Fitting a nanobody to a ParB N-terminal domain protein

The surface this nanobody covers combines a short helical stretch with neighboring strands and loops. It belongs to the target, a ParB N-terminal domain-containing protein from Actinomycetes, of which the sequence here may be a single domain.

Target sequence: MSQREFFQFLAYRWDVTKAQQIAATLPVHRFDPQPWFGWLNAVALNEEHISTVDLDRPIIAVRLREAEGNAMIIDGWHRIARAQREGVTALPIVVLSEDQEYQVRIFGGDKPGKHGS

Starting nanobody: EVQLQASGGGFVQPGGSLRLSCAASGATSNPFLMGWFRQAPGKEREFVSAIMLAKGGPHYYADSVKGRFTISRDNSKNTVYLQMNSLRAEDTATYYCAWHRRAAVDPTSDYWGQGTQVTVSS

Structure prediction before any mutation:
């Protein structure tokens, strides 16, 4: 899509389009999505899109400085849902560093929102 | 090895309040997300609320509980609370806490505590 994409969760909002640009310069790893399956109910998903997503497109996770570098998935939740349905145990992923995450963070934590959120 | 204990359920009249607790114990862990889910008889488990173990305690609520439920944490005790106010019959369910730890590329485990029953009835 040519439009800007966003992801919002836990009072954080991220610019996914910018994250995708940064991710294109980073190494791709593989990960088992199983630990995230229980959290699929915590995000909004379009059921019709799950069967059509490209599993070869890397998931994007970001490391949060205020969470001791733990990573949050900000792009690829439909791919994780498809992996659950199809029994896929390895997906490609790119992980943005804490500094890169802060650059793509729109608001959340110590970064205030500009739109009243 | 991590053990989650959800407690604080009970019987309450509509409009009443309950406070649930989820305590984590066991081996050293690096928790990231702690959350509450619930399951009523004959229904699928649904998300209620989550909190990130980070500065400021970022949190989120399902629309059905927003304004009535409050999630909070006590870092010194590794405990997450769910304050449930203005309870309604449709809040009747077994409430489960869940814990997700570690970064997406590291080995992780998804822990679920035993549930605690909440019954809202006149």
């Amino acid at each position: 899509m040519s439009q800007r994409e966003f992801f919002q969760f836990l009072a954080y909002r991220w610019d996914v389009t910018k994250a995708q640009q940064i991710a294109a310069t980073l190494p791709v790893h593989r990960f088992d999505p199983q630990p995230w399956f229980g959290w699929l109910n915590a995000v909004a998903l379009n059921e019709e899109h799950i069967s059509t997503v490209d599993l070869d497109r890397p998931i994007i996770a970001v490391r949060l400085r205020e969470a001791e570098g733990n990573a949050m998935i900000i792009d690829g939740w439909h791919r994780i849902a498809r992996a659950q349905r199809e029994g896929v145990t390895a997906l490609p992923i790119v992980v943005l560093s804490e500094d890169q995450e802060y650059q793509v963070r729109i608001f959340g934590g110590d970064k205030p929102g500009k739109h009243g959120s | 090895e991590v053990q989650l204990q959800a407690s604080g359920g009970g019987f309450v009249q509509p409009g009443g309040s309950l406070r649930l607790s989820c305590a984590a114990s066991g081996a050293t862990s690096n928790p990231f997300l702690m959350g509450w889910f619930r399951q009523a008889p004959g229904k699928e488990r649904e998300f209620v609320s989550a909190i990130m173990l980070a500065k400021g305690g970022p949190h989120y609520y399902a629309d059905s509980v927003k304004g009535r439920f409050t999630i909070s944490r006590d870092n010194s005790k590794n405990t997450v609370y769910l304050q449930m106010n203005s309870l309604r019959a449709e809040d009747t369910a077994t409430y489960y806490c869940a814990w997700h730890r570690r970064a997406a590329v590291d080995p992780t485990s998804d822990y679920w505590g035993q549930g605690t029953q909440v019954t809202v009835s006149s």

Every structure and outcome here is a computed prediction, with no binding experiment behind it. Each round tests replacements in the binder against the reference, the best design so far. Numbering runs sequentially along each chain rather than by an antibody scheme, and CDR1, CDR2 and CDR3 are the binder's variable loops.

Problem 1. The starting design has no reliable pose, so the contacts of its Phe32 (CDR1) and Ala104 (CDR3) are unknown. Explain briefly how F32G+A104M changes predicted binding.

Solution. The pair erodes predicted binding. The pose remains uncertain, so contacts offer no explanation, and neither replacement can be blamed alone.

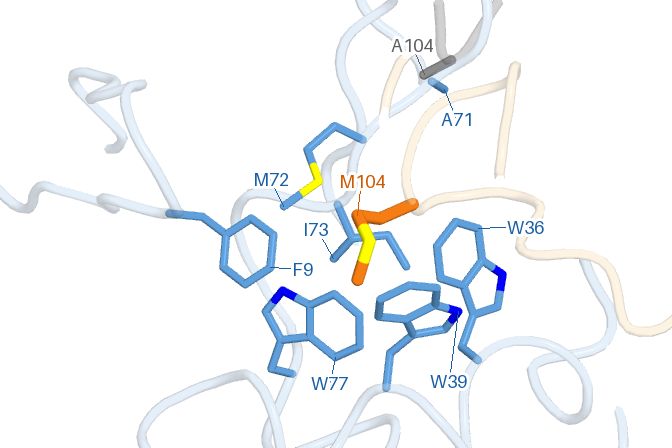
A104M, with the old binder laid onto the new pose, shows the old side chain in gray, the new in orange and target residues including Trp36, Trp39 and Met72 in blue. Each close-up shows one of several predicted models, with close polar atoms joined by dashes; the description keeps to bonds found in a majority of the models.

Problem 2. F32S alone trades the same CDR1 ring for a small polar group. Does it disrupt association with the target?

Solution. Yes, modelled association suffers, and the starting design stays the reference. With neither design reliably placed, the cause is unclear.

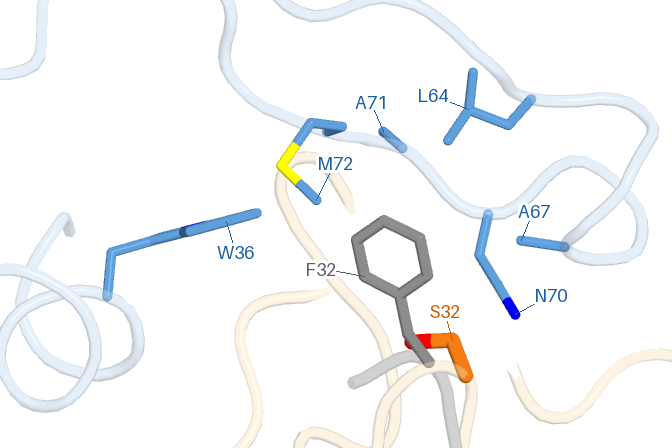
F32S with target residues including Leu64, Asn70 and Met72.

Problem 3. R102M exchanges a charged CDR3 arginine, its contacts unknown, for methionine. Would it strengthen the binder's grip?

Solution. Yes, it strengthens predicted binding and becomes the reference. A defined pose emerges, with Met102 against the target's Trp36 and Ala71 and its backbone hydrogen-bonded to Asn70 and the Ala71 backbone. A flexible, uncharged side chain probably suits this largely nonpolar patch better than arginine.

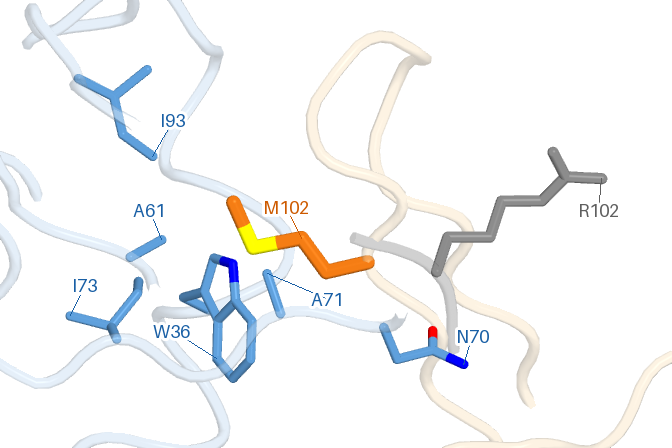
R102M with target residues including Trp36, Asn70 and Ala71.

Problem 4. Ala98, at the base of CDR3, only grazes the target's Trp39. Would A98D make the binder better?

Solution. Probably not; it looks far worse. The pose becomes uncertain, perhaps because a carboxylate is costly to shield from water beside an aromatic ring.

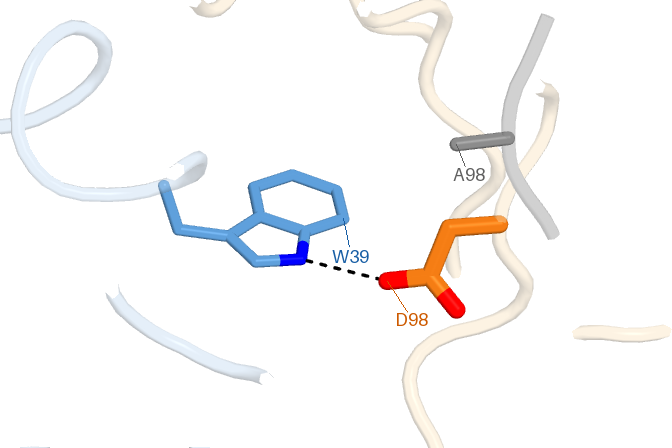
A98D beside the target's Trp39.

Problem 5. Leu33 in CDR1 rests against the target's Trp39. How does L33F change binding?

Solution. It sharply erodes predicted binding, and the binder cannot be placed reliably. The larger, rigid ring may not fit where leucine does.

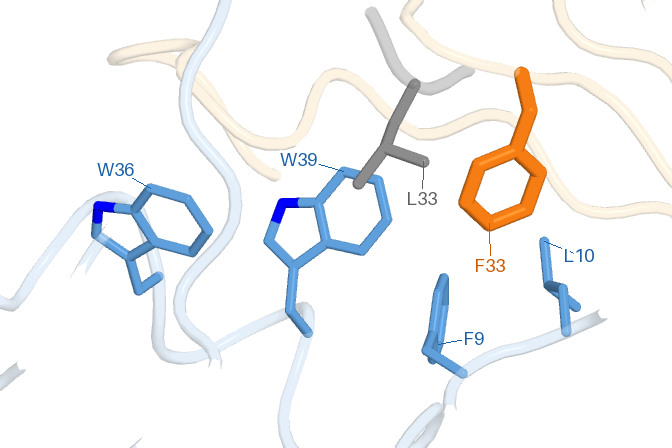
L33F with the target's Phe9, Leu10, Trp36 and Trp39.

Problem 6. His100 in CDR3 lies against Pro35, Trp36 and Trp39 of the target helix. Does H100A disrupt association?

Solution. Yes, association is predicted to weaken. No dependable pose remains, plausibly because a methyl group cannot fill the space the ring occupies along the helix.

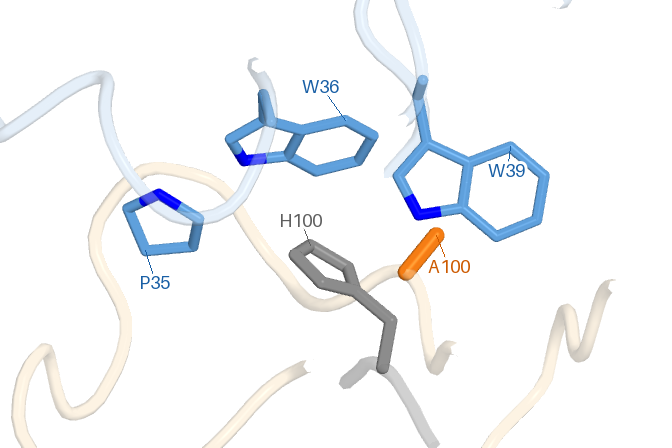
H100A with the target's Pro35, Trp36 and Trp39.

Problem 7. Asp110, late in CDR3, contacts the target's Pro35. Would D110L tighten the grip?

Solution. No, the computed grip is much weaker and the pose unresolved. Although leucine seems a natural partner for proline, aspartate's polar end may help maintain the shape of CDR3.

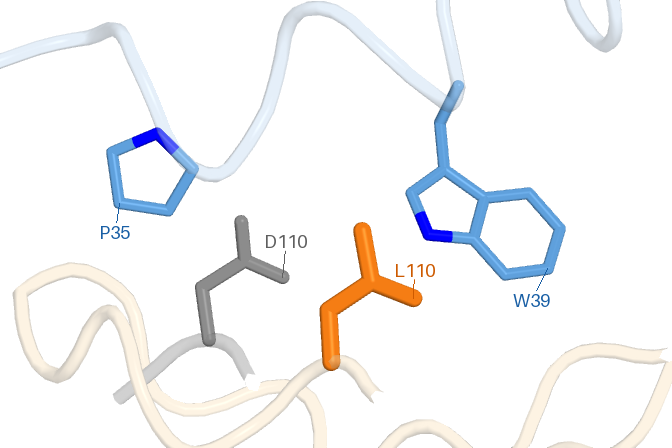
D110L with the target's Pro35 and Trp39.

Problem 8. In the reference, the binder's Phe32 touches the target's Leu64, Ala67, Asn70, Ala71 and Met72. Would F32H make the binder better?

Solution. Probably, yes; it looks far better and joins R102M in the reference. His32 itself keeps no consistent target contact. Elsewhere, binder Leu33 gains target Leu10, and binder Ala98 settles against Trp39, while the binder's Phe47, Met52 and Met102 lose contact with Asn41, Leu10 and Trp36, respectively.

The binder may be seating itself differently, though the contacts do not fully explain the gain. Simply removing phenylalanine seems insufficient, since serine fares worse in the starting design. Perhaps a smaller, polar ring still supports the loop.

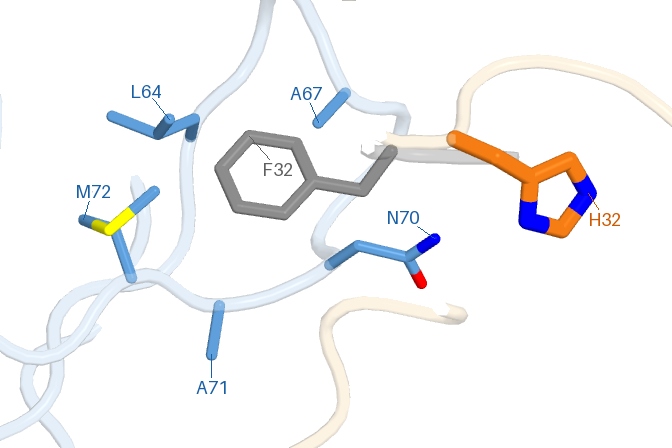
F32H with the target's Leu64, Ala67, Asn70, Ala71 and Met72.

Problem 9. The binder's Asp110 still meets the target's Pro35. Explain how D110V changes binding.

Solution. It greatly erodes predicted binding and leaves the pose in doubt. Valine, like leucine, removes a carboxylate that the loop may depend on.

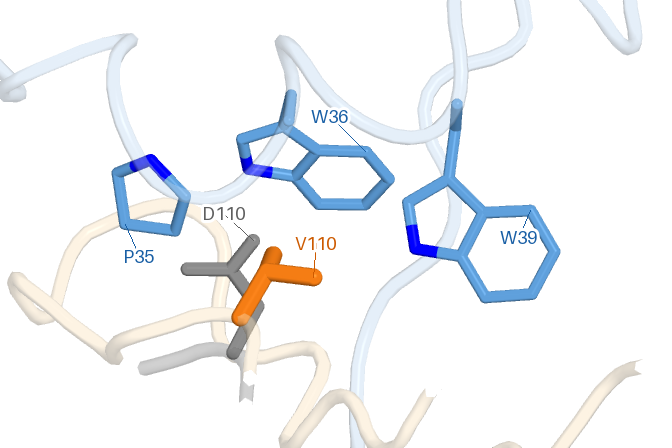
D110V with the target's Pro35, Trp36 and Trp39.

Problem 10. Ala50 in CDR2 sits against the target's Trp39. Does A50W disrupt association?

Solution. Yes, modelled association is severely disrupted, with no trustworthy pose. A space suited to a methyl group probably cannot hold an indole ring.

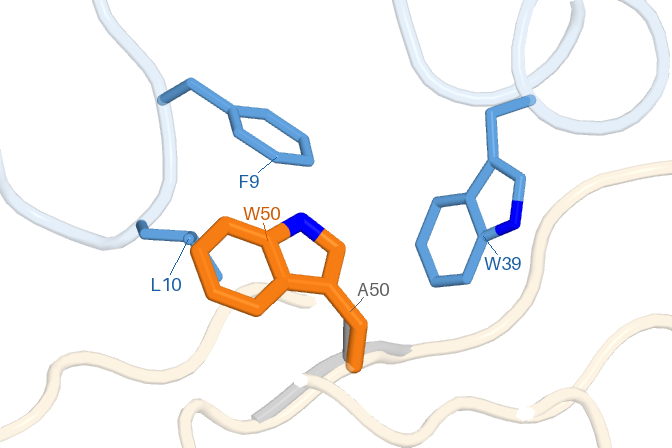
A50W, laid onto the earlier design's pose, with the target's Phe9, Leu10 and Trp39.

Problem 11. Asn30 in CDR1 brushes the target's Glu68, and Asp106 in CDR3 just reaches its Arg63. Would N30D+D106S strengthen the grip?

Solution. No, the predicted grip weakens greatly. Asp30 brings a negative charge close to Glu68, and Ser106 has no lasting target contact. Repulsion at one site and lost attraction at the other could both contribute, but this round cannot separate them.

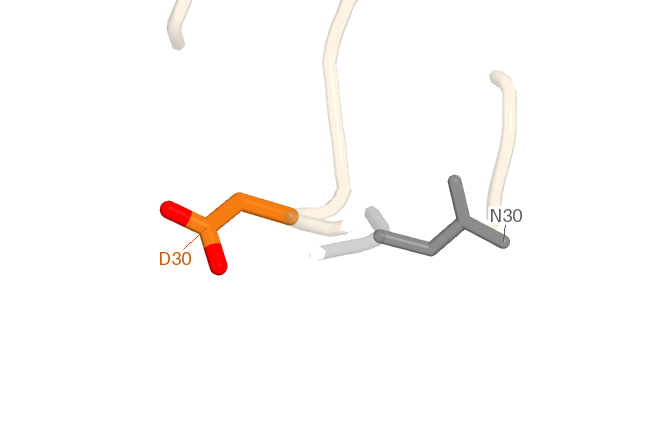
N30D, with no target residue close enough to be drawn.

Problem 12. The binder's His100 now hydrogen-bonds to the backbone of target Pro35 and leans on Trp36 and Trp39. Nearby in CDR3, Ala103 skims the target's Trp36 and Ala71. Would H100I+A103L make the binder better?

Solution. Probably not; it looks much worse, and its placement is uncertain. Isoleucine cannot supply histidine's side-chain hydrogen bond, and leucine may crowd the interface. Either could be responsible.

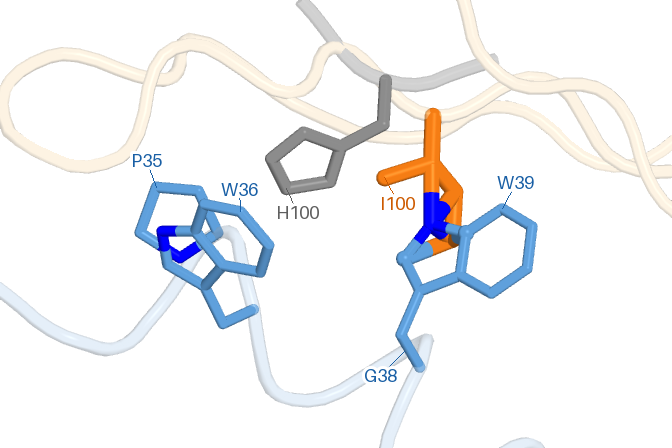
H100I with the target's Pro35, Trp36, Gly38 and Trp39.

Problem 13. Met52 in CDR2 contacts the target's Tyr12 and Leu64, and Val105 in CDR3 contacts its His29. Describe briefly how M52L+V105P changes binding.

Solution. The pair boosts predicted binding, and both replacements enter the reference. Leu52 meets target Ala67 instead, while Pro105 keeps His29 and adds target Val95. The backbone of binder Ala104 gains a hydrogen bond to Arg63, and binder Thr108 reaches Trp36. Proline may hold CDR3 in a favorable shape, and leucine may suit the small nonpolar Ala67, but their shares of the gain are unknown.

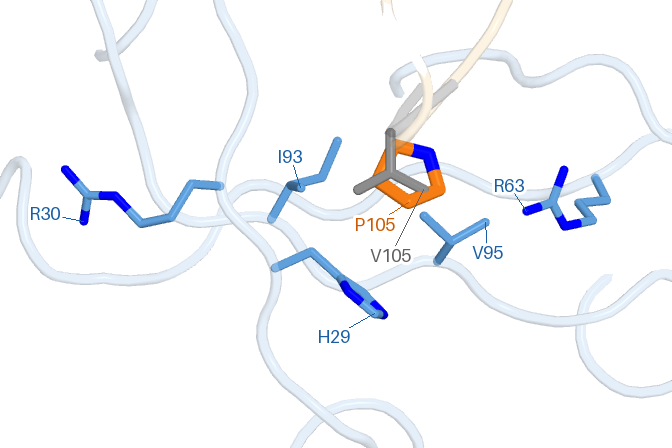
V105P with target residues including His29, Arg63 and Val95.

Problem 14. Ala54 in CDR2 touches the target's Ala67, and binder His100 retains its hydrogen bond to Pro35 and its contacts with Trp36 and Trp39. Does A54N+H100W disrupt association?

Solution. Yes, association is expected to suffer badly, and no clear pose survives. Tryptophan may be too large for a site where alanine and isoleucine also seem to fit poorly, although polar Asn54 could share the blame.

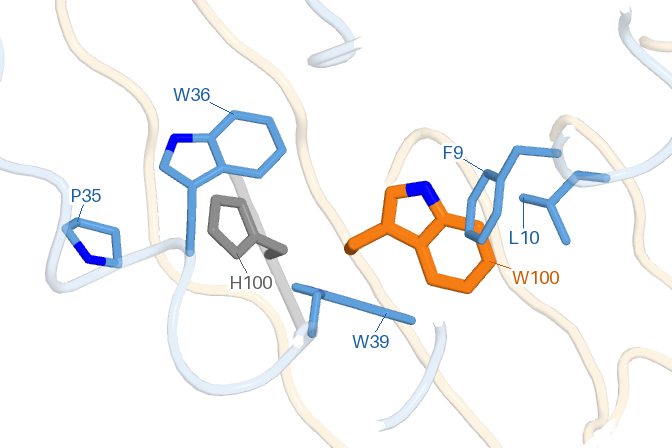
H100W with target residues including Pro35, Trp36 and Trp39.

Problem 15. D110F puts an aromatic ring where the binder's aspartate touches target Pro35. Would it strengthen the grip?

Solution. No, the modelled grip is far weaker and the pose unreliable. Leucine, valine and phenylalanine differ in shape yet fare alike, which suggests that lost charge or polarity matters. The Pro35 contact alone does not explain why.

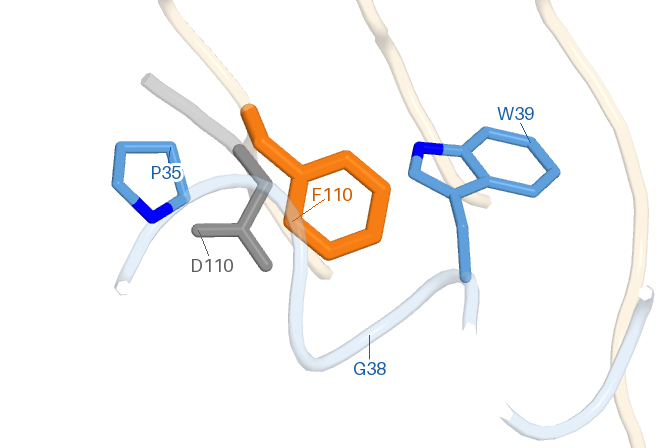
D110F with the target's Pro35, Gly38 and Trp39.

Problem 16. The binder's Leu33 spans the target's Leu10 and Trp39, while binder Ala54 meets Ala67. Would L33I+A54M make the binder better?

Solution. Probably not; it looks far worse. Ile33 keeps Trp39 but loses Leu10, and Met54 touches target Glu66 as well as Ala67. Binder Leu52 leaves Ala67, and the backbone of binder Arg101 loses its hydrogen bond to Asn70. Altered branching at 33, extra bulk at 54, or both may nudge the loops out of place.

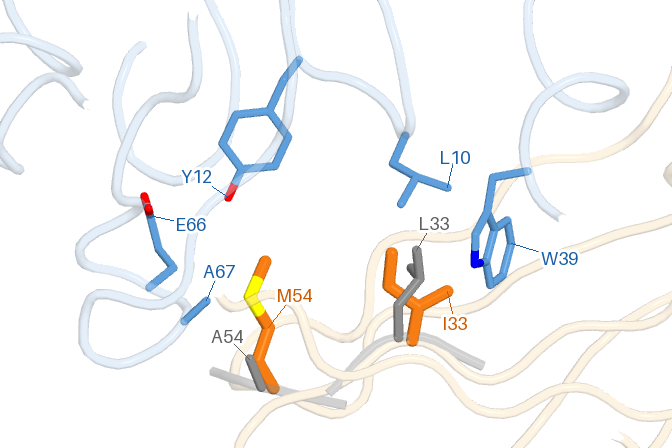
L33I+A54M with target residues including Leu10, Trp39, Glu66 and Ala67.

Problem 17. Leu52 in CDR2 rests on the target's Ala67. How does L52V change binding?

Solution. It strongly erodes computed binding and leaves the binder's position undetermined. Valine is shorter than both leucine and methionine and branches close to the backbone, so it may fall short of the target or strain the loop.

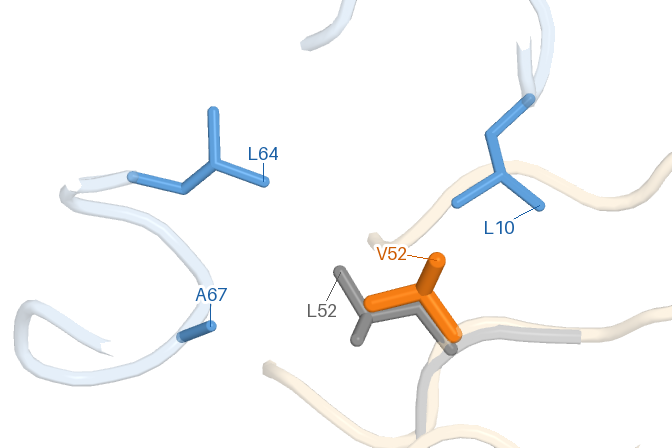
L52V, laid onto the earlier design's pose, with the target's Leu10, Leu64 and Ala67.

The best design overall is the reference from round 13, carrying F32H+M52L+R102M+V105P. It is predicted to bind far better than the start, and its interface is modelled with confidence.

Final nanobody: EVQLQASGGGFVQPGGSLRLSCAASGATSNPHLMGWFRQAPGKEREFVSAILLAKGGPHYYADSVKGRFTISRDNSKNTVYLQMNSLRAEDTATYYCAWHRMAAPDPTSDYWGQGTQVTVSS

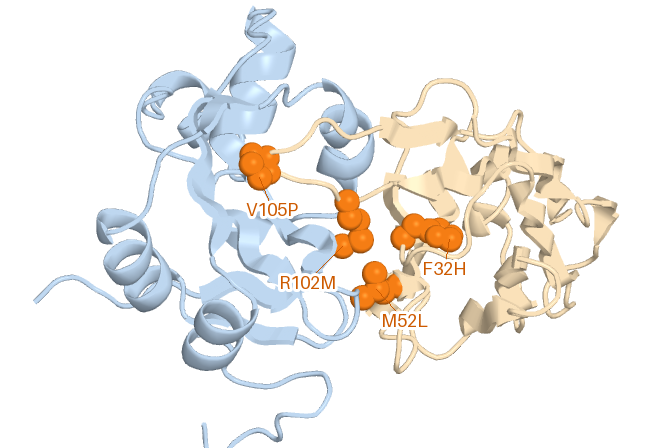
The whole final complex, with the target pale blue, the binder pale orange and the side chains that differ from the start as orange spheres.

The predictions favor a binder that fits closely around the target helix, especially Trp39. The binder surrounds that ring with Leu33, framework Phe37, His100 and the small side chains of Ala50 and Ala98. Histidine appears to suit position 100 because it offers both a modest ring and a hydrogen bond to the target's Pro35 backbone. The binder's Pro58 and Tyr60 cover the area around target Leu10, though no round tests them.

Beside the helix, the predictions favor methionine over arginine at binder position 102, with the CDR3 backbone hydrogen-bonded to the target's Asn70, Ala71 and Arg63. Binder Leu52 and Pro105, favored as a pair, add nonpolar contact with target Ala67 and with His29 and Val95. Histidine is preferred at 32 and aspartate at 110 despite little or no steady contact, so touching more of the target is not always an advantage.

In the binder, the predictions advise against bulk at 50, negative charge at 98, phenylalanine at 33, alanine at 100, valine at 52 and hydrophobic replacements at 110. More tentatively, they also discourage an acidic residue at 30, close to the target's Glu68.